# Fitting an antibody to a four-helix bundle

The target is a bacterial four-helix bundle protein: MKITRFEDIEAWQEARKLVNMIYDAINGSEKFQRDYRLVNQIQGAAVSSMSNIAEGFSRRSNNEFIQFLFISKSSVAEVQSQLYVALDQNYISKETFEQIFNQAETVSKLDSGFIKYLQSQPNKLNKLNKHKSPNKLNKPKQLKQPK

The starting design is an antibody Fv: VH: DVQLQESGPSLVKPSQTLSLTCSVTGDSFAFLSWSWIRKFPGNRLEYMGYVTVSGRARYNPSLKSRISITRDTSKNQYYLDLNSVTTEDTATYYCANLTRDYWGQGTLVTVSA VL: DIVLTQSPATLSVTPGNSVSLSCRASQSVASFLHWYQQKSHESPRLLIKFKSTLMSGIPSRFSGSGSGTDFTLSINSVETEDFGMYFCQQDLIFNQTFGGGTKLEIK

Structure prediction before any mutation:
Amino acid sequence: MKITRFEDIEAWQEARKLVNMIYDAINGSEKFQRDYRLVNQIQGAAVSSMSNIAEGFSRRSNNEFIQFLFISKSSVAEVQSQLYVALDQNYISKETFEQIFNQAETVSKLDSGFIKYLQSQPNKLNKLNKHKSPNKLNKPKQLKQPK
Amino acid sequence: DVQLQESGPSLVKPSQTLSLTCSVTGDSFAFLSWSWIRKFPGNRLEYMGYVTVSGRARYNPSLKSRISITRDTSKNQYYLDLNSVTTEDTATYYCANLTRDYWGQGTLVTVSA
Amino acid sequence: DIVLTQSPATLSVTPGNSVSLSCRASQSVASFLHWYQQKSHESPRLLIKFKSTLMSGIPSRFSGSGSGTDFTLSINSVETEDFGMYFCQQDLIFNQTFGGGTKLEIK
């Protein structure tokens, strides 16, 4: 398996869509925009769902990467909880709520699938296939080769 | 240098199951998701669904009762099964990864008696 | 499903002239609007991702603009190799959808 950039991780790609859906929902509702505290909290959680995947990718071991993927899942759950507040306050329609909630569920399932994949890998240092310099032999940050 | 190749029958009778295989060659792609897209006569494109690294699939709701997308990572193969086909399922079928702009050559499947 | 409406359906142009192709979404797709070219007997080819990012190897005469619901593909000084079908595609909201296409043909 060869992942050389966090942008290739599907969970990250779907988290990016979740972030954009959240920002679109806020920008399309003046009532939502005026709820400054909720806006900051839900945007922060959505961005964290995305950024923790990227940070986990940069870590040295699969175990560290797994920890960041769990943090991403937790951030997604926070977004889902806060969407109920936005729905109950009529900041978003039921249709918009379902679209964003389902996108969040997709990110959570992709995080879980990737955690399960990483857990199934044998004890093995992450190495970047393109990092062959002797001064780069210590603690590479690449996932193990897939089969 | 990734290559995708669709394979399967070019003619399927109504009510049968359309079964196609996508074979991927090049670097290992166990981490990528693979999609199926079809182009109808008249040049309309329809996204059919995808299968993820973990084997989870997600389907176009208009097809969800008839479609199955699966993978065999040991063979680098991805499969489309479309049940109970009609002449309206006549199309060119592509396997693809849209994010990476990887496409097979496409295979025309005609559904006719 | 998000409906992407492309106009015109057919665009006839003399090589050397410039054209603009329209894509309108039934609801906001943010920047998740992509443009594909498909020539006869070929697979689709991604020209522009995320409304305006030109893919590597695509000539600079292609450009994209717009946001939200209203997007444009521009081809400055059309060349004979540019004739074919052009599709917009959104992937913000599942199920992903394609526009009906614009056929660019020689006048």
């Amino acid at each position: 398996m060869k992942i050389t950039r966090f942008e290739d991780i599907e969970a990250w790609q779907e988290a990016r869509k979740l972030v954009n859906m959240i920002y679109d929902a806020i920008n399309g509702s003046e009532k939502f925009q005026r709820d400054y505290r909720l806006v900051n909290q839900i945007q922060g959680a959505a961005v964290s769902s995305m950024s923790n995947i990227a940070e986990g990718f940069s870590r040295r071991s699969n175990n560290e990467f797994i920890q960041f993927l769990f943090i991403s899942k937790s951030s997604v759950a926070e977004v889902q909880s806060q969407l109920y507040v936005a729905l109950d306050q009529n900041y978003i329609s039921k249709e918009t709520f379902e679209q964003i909630f389902n996108q969040a569920e997709t990110v959570s399932k992709l995080d879980s699938g990737f955690i399960k994949y990483l857990q199934s890998q044998p004890n093995k240092l992450n190495k970047l296939n393109k990092h062959k310099s002797p001064n780069k032999l210590n603690k590479p940050k690449q996932l193990k080769q897939p089969k | 240098d990734v290559q995708l190749q669709e394979s399967g029958p070019s003619l399927v009778k109504p009510s049968q199951t359309l079964s196609l295989t996508c074979s991927v060659t090049g670097d290992s792609f166990a981490f990528l998701s693979w999609s199926w897209i079809r182009k109808f006569p008249g040049n309309r494109l329809e996204y059919m669904g995808y299968v993820t690294v973990s084997g989870r699939a997600r389907y176009n709701p208009s097809l969800k009762s008839r479609i199955s997308i699966t993978r065999d990572t040991s063979k680098n193969q991805y499969y489309l099964d479309l049940n109970s086909v009609t002449t309206e399922d006549t199309a060119t079928y592509y396997c693809a990864n849209l994010t990476r702009d990887y496409w097979g050559q496409g295979t025309l499947v005609t559904v006719s008696a | 499903d998000i409906v992407l409406t492309q106009s015109p359906a057919t665009l006839s142009v003399t090589p050397g002239n410039s054209v603009s192709l329209s894509c309108r979404a039934s609801q906001s797709v943010a920047s998740f609007l992509h443009w594909y070219q498909q020539k006869s007997h070929e697979s689709p080819r991604l020209l522009i991702k995320f409304k305006s990012t030109l893919m590597s190897g695509i000539p600079s005469r292609f450009s994209g603009s717009g946001s939200g619901t209203d997007f444009t593909l521009s081809i400055n000084s059309v060349e004979t190799e540019d004739f074919g079908m052009y599709f917009c595609q959104q992937d913000l909201i599942f199920n992903q959808t394609f526009g009906g296409g614009t056929k660019l043909e020689i006048k």

H: and L: mark heavy and light chain residues, numbered sequentially along each chain. Unprefixed residues are the target's. Structures and binding changes alike are computed, not measured.

The light chain lies along the helix carrying Arg16, Lys17, Asn20 and Met21. The heavy chain reaches Ile3, Asp8 and Glu10, and a second helical stretch from Thr106 to Gly113. Each variant is compared with the working design, the best so far, which changes only when a variant beats it.

## Around CDR-L3

L:Phe50 rests against Arg16, and L:Leu92 against Lys17 and Met21. What happens with lysine in place of L:Phe50 and proline in place of L:Leu92?

Prediction: Computed binding goes down sharply, and no reliable pose emerges. Lysine may repel Arg16, while proline may distort the loop.

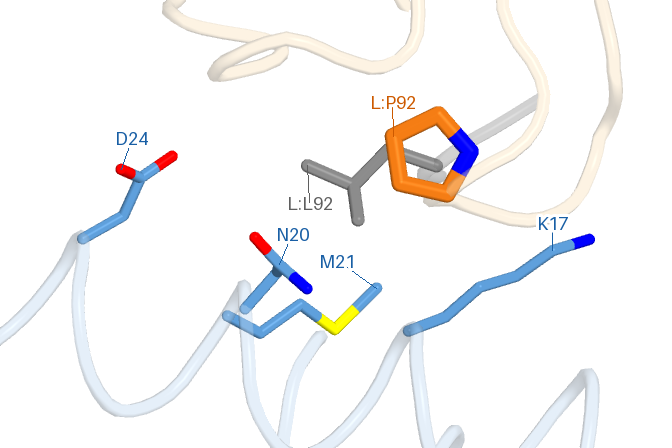
Proline at L:92, overlaid on the earlier pose near Lys17 and Met21, with old side chains gray, new ones orange and target residues blue. The close-ups each come from a single predicted structure, whose polar contacts are dashed; the text goes by what most predictions agree on, which may be fewer bonds.

H:Arg58 hydrogen-bonds to Thr106, and L:Ile93 grazes Met21 and Gln99. What about glutamine in place of H:Arg58, aspartate in place of L:Leu92 and serine in place of L:Ile93?

Prediction: The variant comes out far behind, without a dependable pose. Two polar replacements probably make poor company for the greasy Met21.

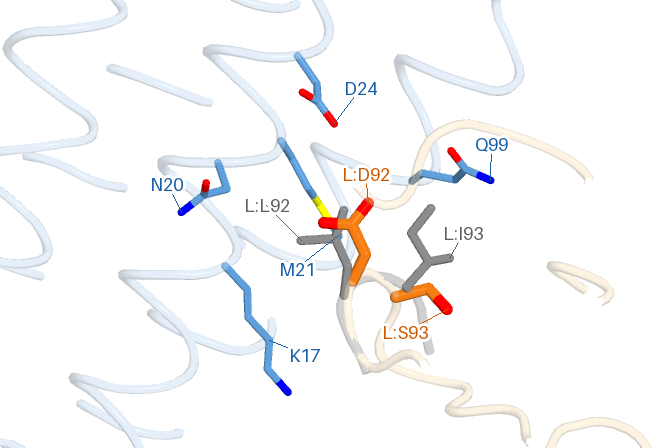
Aspartate at L:92 and serine at L:93, overlaid on the earlier pose near Lys17, Met21 and Gln99.

## CDR-H1 and the target's ends

H:Phe31 packs against Ile3, and L:Phe32 covers Arg16, Lys17 and Asn20. How do methionine in place of H:Phe31 and glycine in place of L:Phe32 fare?

Prediction: This is a large predicted loss, with placement uncertain. Glycine presumably leaves bare the surface the ring covered.

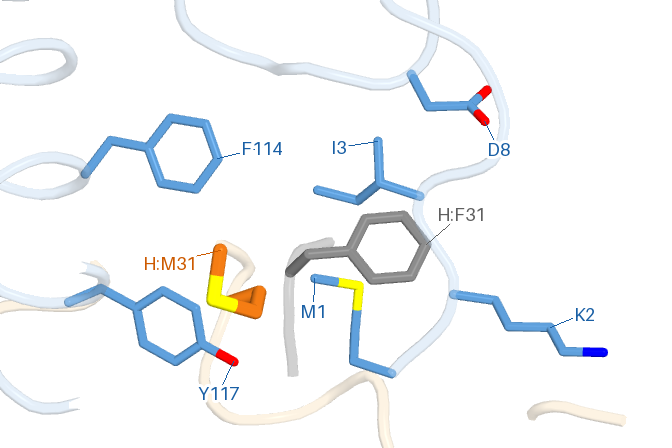
Methionine at H:31, with Ile3, Asp8 and Phe114.

L:Ser28 hydrogen-bonds to Asp24. What follows from asparagine in place of L:Ser28 and tyrosine in place of H:Phe31, the partner of Ile3?

Prediction: The pair is predicted to be very damaging. With no trustworthy pose, the cause is unclear.

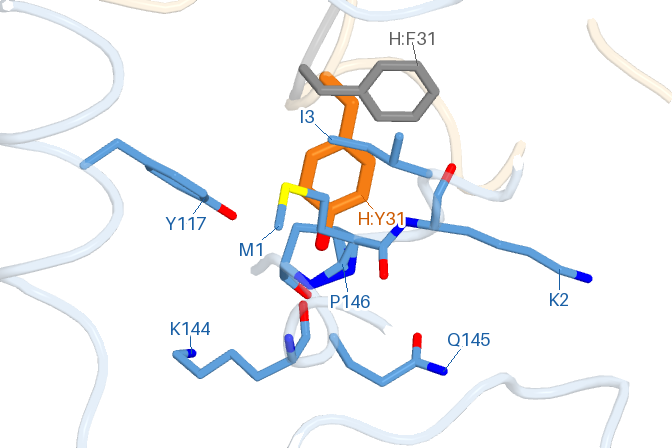
Tyrosine at H:31, overlaid on the earlier pose near Ile3 and Pro146.

And valine in place of H:Phe31, with histidine in place of H:Arg58, which bonds to Thr106?

Prediction: Computed binding falls steeply. The binder shifts, valine meets Lys144, histidine finds no stable partner, and H:Ser54 leaves Gly113. The grip on that helix seems to loosen.

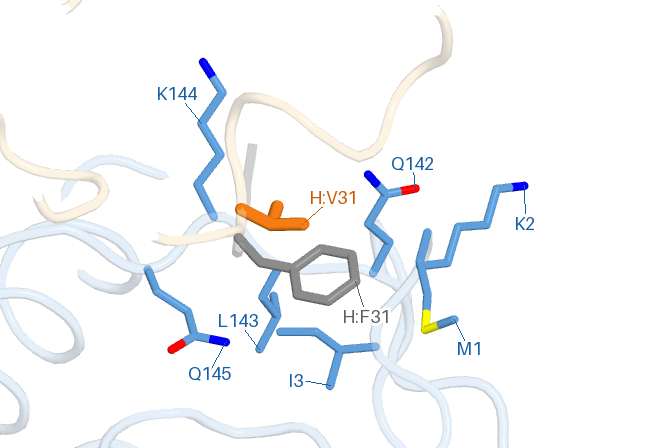
Valine at H:31, with Ile3 and Lys144.

## Around Lys17 and the heavy chain loops

H:Arg56 lies against the similarly charged Lys109. L:Asp91 holds Lys17 by a salt bridge and a backbone hydrogen bond, and L:Phe32 also covers it. What about lysine in place of H:Arg56, arginine in place of L:Phe32 and glutamate in place of L:Asp91?

Prediction: These are predicted to be strongly harmful, leaving no credible pose. Arg16 and Lys17 may repel the new arginine.

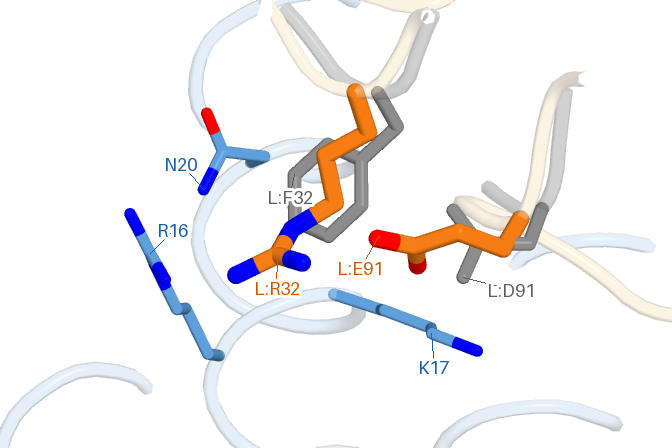
Arginine at L:32 and glutamate at L:91, overlaid on the earlier pose near Arg16, Lys17 and Asn20.

H:Thr52 brushes Leu110, and L:Ala30 brushes Asp24. How does the design take aspartate in place of H:Thr52, histidine in place of L:Ala30 and valine in place of L:Phe32?

Prediction: It comes out far behind, its position unresolved. Valine may be too small to replace the ring over Arg16, Lys17 and Asn20.

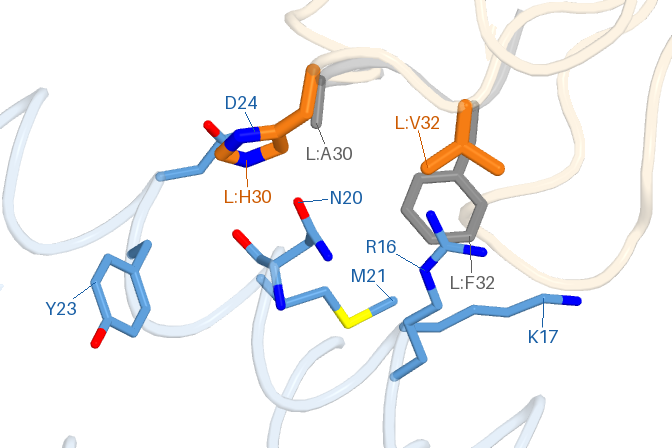
Valine at L:32 and histidine at L:30, overlaid on the earlier pose near Lys17, Asn20 and Asp24.

H:Ser28 only skims Met1. What comes of aspartate in place of H:Ser28 and valine in place of L:Leu92?

Prediction: A large predicted loss follows, with no firm pose. Valine may fall short of leucine's reach to Lys17 and Met21.

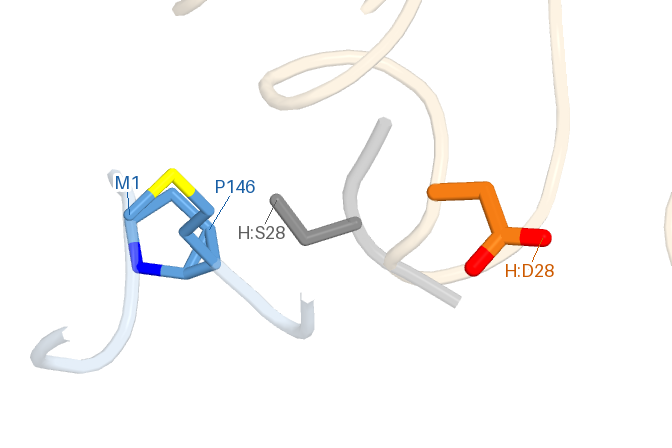
Aspartate at H:28, overlaid on the earlier pose near Met1 and Pro146.

Returning to the partners of Ile3 and Lys17, what about isoleucine in place of H:Phe31 and glutamate in place of L:Asp91?

Prediction: Computed binding goes up greatly, and this becomes the working design. In a shifted pose, isoleucine packs against Thr4, Asp8 and Phe114. Glutamate keeps both bonds to Lys17 and adds packing. Isoleucine's branched shape and glutamate's extra length may both help, though glutamate also appeared in a losing variant.

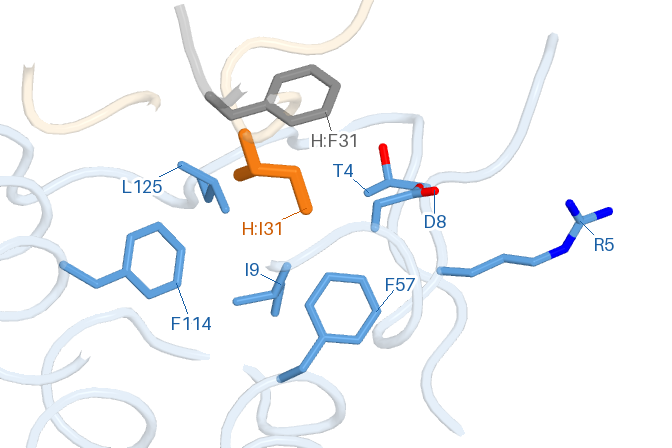
Isoleucine at H:31, with Thr4, Asp8 and Phe114.

H:Thr99 hydrogen-bonds to Gln13, L:Ala30 grazes Asp24, and L:Phe32 spans Arg16, Lys17 and Asn20. What happens with arginine in place of H:Thr99, isoleucine in place of L:Ala30 and tyrosine in place of L:Phe32?

Prediction: The trio is predicted to be advantageous and is carried forward. Arginine keeps the Gln13 bond and forms a salt bridge with Glu14, although it nears Lys17. Isoleucine packs against Met21 and Asp24, and tyrosine hydrogen-bonds to Asn20. As the pose shifts, H:Asp27 reaches Met1, L:Phe50 leaves Arg16, and L:Glu91 loses its salt bridge and packing with Lys17. The new contacts apparently outweigh those losses.

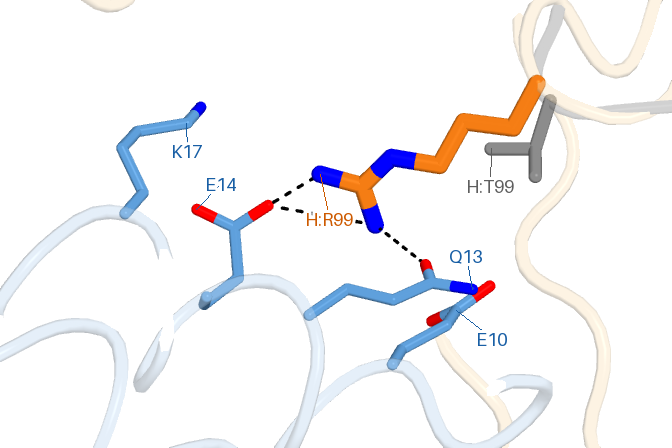
Arginine at H:99 near Gln13, Glu14 and Lys17, with the old binder overlaid on the new pose.

## CDR-H1 beside Met1 and Glu10

H:Phe29 lightly touches Met1, and H:Leu32 lightly touches Glu10. What about tyrosine in place of H:Phe29, asparagine in place of H:Leu32 and isoleucine in place of L:Leu92, which covers Lys17 and Met21?

Prediction: The variant comes out far behind. Tyrosine meets Lys2 and asparagine meets Glu10, but isoleucine keeps only Met21. The pose shifts, costing CDR-H1 its Met1 and Ile3 packing and its backbone bond to Glu10, which probably matters more.

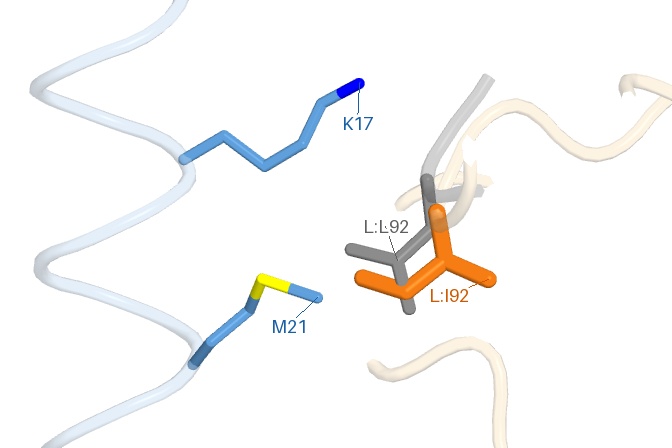
Isoleucine at L:92, with Lys17 and Met21.

L:Gln27 now just grazes Glu95 and Gln99. How do methionine in place of L:Gln27 and serine in place of H:Phe29, beside Met1, fare?

Prediction: Computed binding drops a long way. Methionine packs against Gln99, and H:Tyr50 and H:Arg56 engage Glu10 in a shifted pose, but the same CDR-H1 contacts disappear. H:Phe29 may support the loop's shape despite touching little.

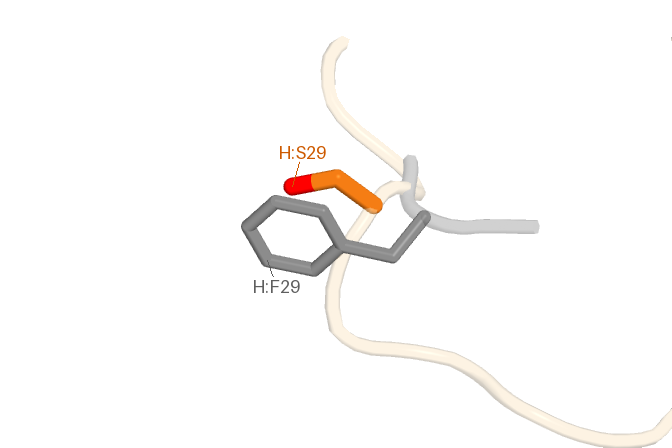
Serine at H:29, with the old binder overlaid on the new pose and no target residue close enough to draw.

H:Ser33 hydrogen-bonds to Glu10 through both side chain and backbone. What about aspartate in place of H:Ser33 and leucine in place of H:Ser28, near Met1?

Prediction: This is predicted to be very harmful. The binder moves, and leucine merely brushes Lys2. Aspartate sits against Glu10 without the hydrogen bonds, and the two acids likely repel.

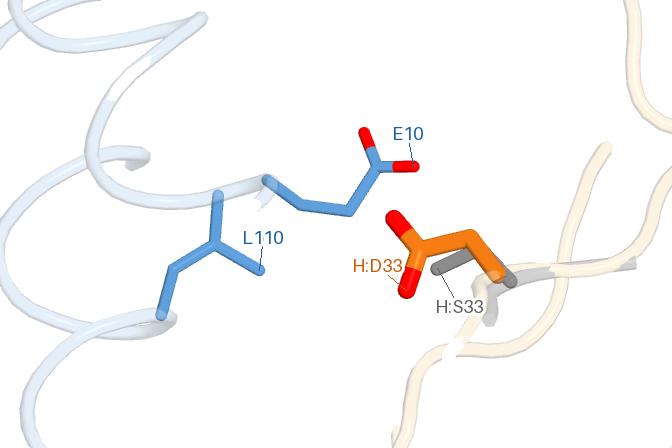
Aspartate at H:33, with Glu10 and Leu110.

L:Glu91 keeps a backbone bond to Lys17 but lies near the acidic Glu14. What happens with tyrosine in place of L:Glu91 and lysine in place of H:Ser33, Glu10's partner?

Prediction: The predicted loss is large. Tyrosine keeps the backbone bond, and lysine forms salt bridges with Glu10 and Glu14. Yet the pose shifts, CDR-H1 lets go of Met1 and Ile3, and L:Leu92 leaves Lys17. Matching charges apparently cannot make up for a disturbed fit.

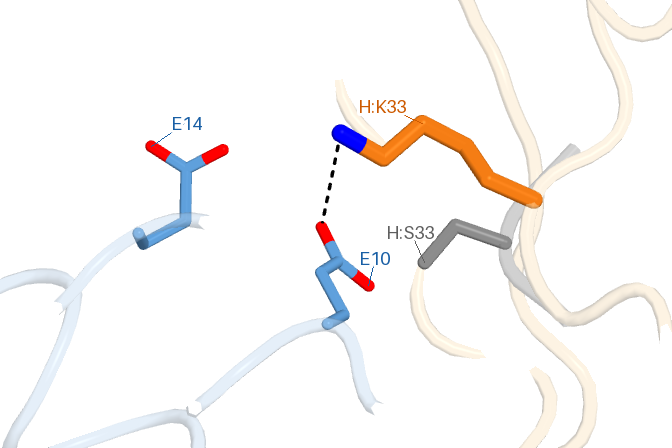
Lysine at H:33, with Glu10 and Glu14.

## The helical face from Met21 to Gly113

L:Ile30 packs against Met21 and Asp24, and L:Leu92 against Lys17 and Met21. What about tryptophan in place of L:Ile30 and glutamine in place of L:Leu92?

Prediction: Computed binding goes far down, with no convincing pose. Added bulk and polarity may both spoil the packing around Met21.

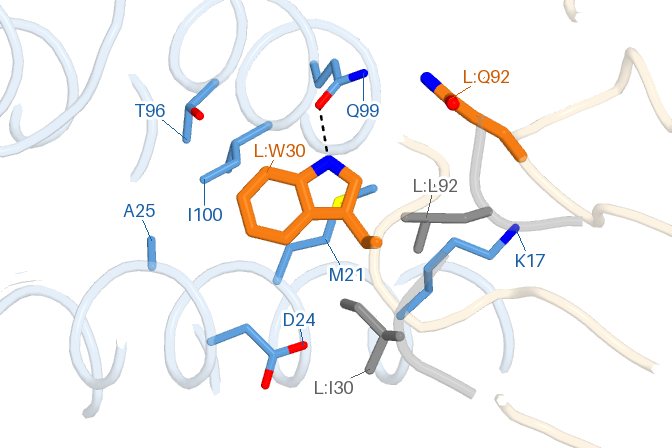
Tryptophan at L:30 and glutamine at L:92, with Lys17, Met21 and Asp24.

L:Tyr32 covers Lys17 and bonds to Asn20. How does tryptophan in place of L:Tyr32 fare, with alanine in place of H:Ser33 and asparagine in place of L:Leu92?

Prediction: The set is predicted to be severely damaging, and no pose is secure. Removing the hydroxyls that serve Asn20 and Glu10 may contribute, as may losing leucine's Met21 packing.

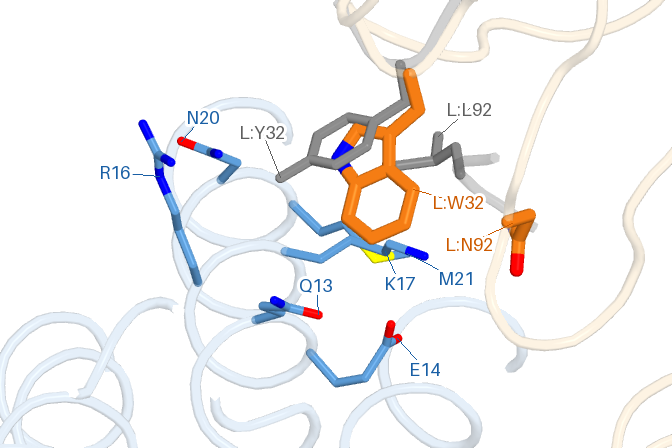
Tryptophan at L:32 and asparagine at L:92, overlaid on the earlier pose near Lys17, Asn20 and Met21.

H:Ser54 skims Gly113, while H:Arg56 presses against Lys109. What comes of glycine in place of H:Ser54 and phenylalanine in place of H:Arg56?

Prediction: This is a predicted gain, and both mutations are kept. Phenylalanine packs against Lys109 without a competing positive charge, and glycine grazes Gly113 and Lys116. H:Ala30 gains Tyr117, while H:Ile31 and H:Val53 gain Phe114. Less repulsion and less bulk may let the heavy chain settle closer.

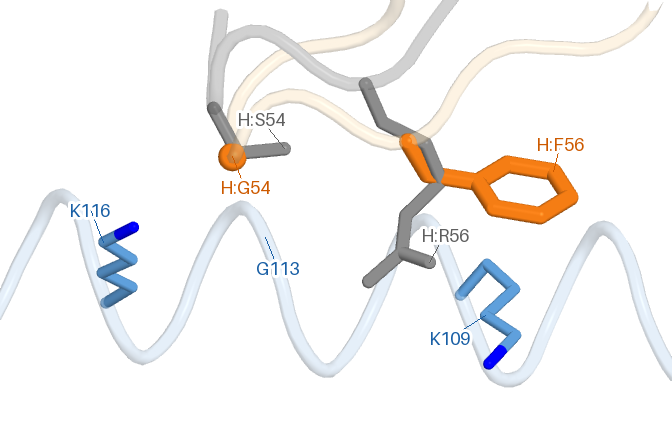
Phenylalanine at H:56 and glycine at H:54, with Lys109, Gly113 and Lys116.

## What this target wants

That last variant is the best overall, far ahead of the start in the prediction and with a confidently modelled interface: VH: DVQLQESGPSLVKPSQTLSLTCSVTGDSFAILSWSWIRKFPGNRLEYMGYVTVGGFARYNPSLKSRISITRDTSKNQYYLDLNSVTTEDTATYYCANLRRDYWGQGTLVTVSA VL: DIVLTQSPATLSVTPGNSVSLSCRASQSVISYLHWYQQKSHESPRLLIKFKSTLMSGIPSRFSGSGSGTDFTLSINSVETEDFGMYFCQQELIFNQTFGGGTKLEIK

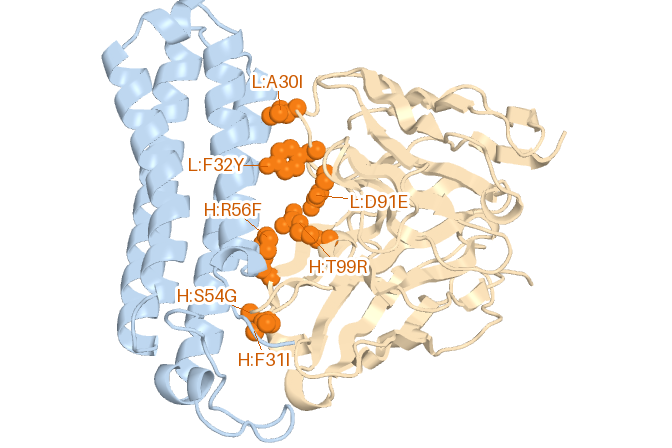
The final complex, with the target pale blue, the binder pale orange and side chains that differ from the start as orange spheres.

Every variant combines mutations, so individual roles remain inferences.

On the heavy chain, the predictions favor isoleucine at H:31 against Ile3, Phe114 and Tyr117, and a small hydroxyl at H:33 for Glu10. They also favor arginine at H:99 for Gln13 and Glu14, and an uncharged ring at H:56 against Lys109, with glycine at H:54. H:Arg58 retains its bond to Thr106.

On the light chain, they favor L:Ile30 and L:Leu92 around Met21, L:Tyr32 covering Lys17 and bonding to Asn20, and L:Glu91 with its backbone bond to Lys17.

They argue against replacing L:Leu92, H:Ser33 or H:Phe29, shrinking L:32, adding positive charge beside Arg16, and gaining a salt bridge at the cost of surrounding packing.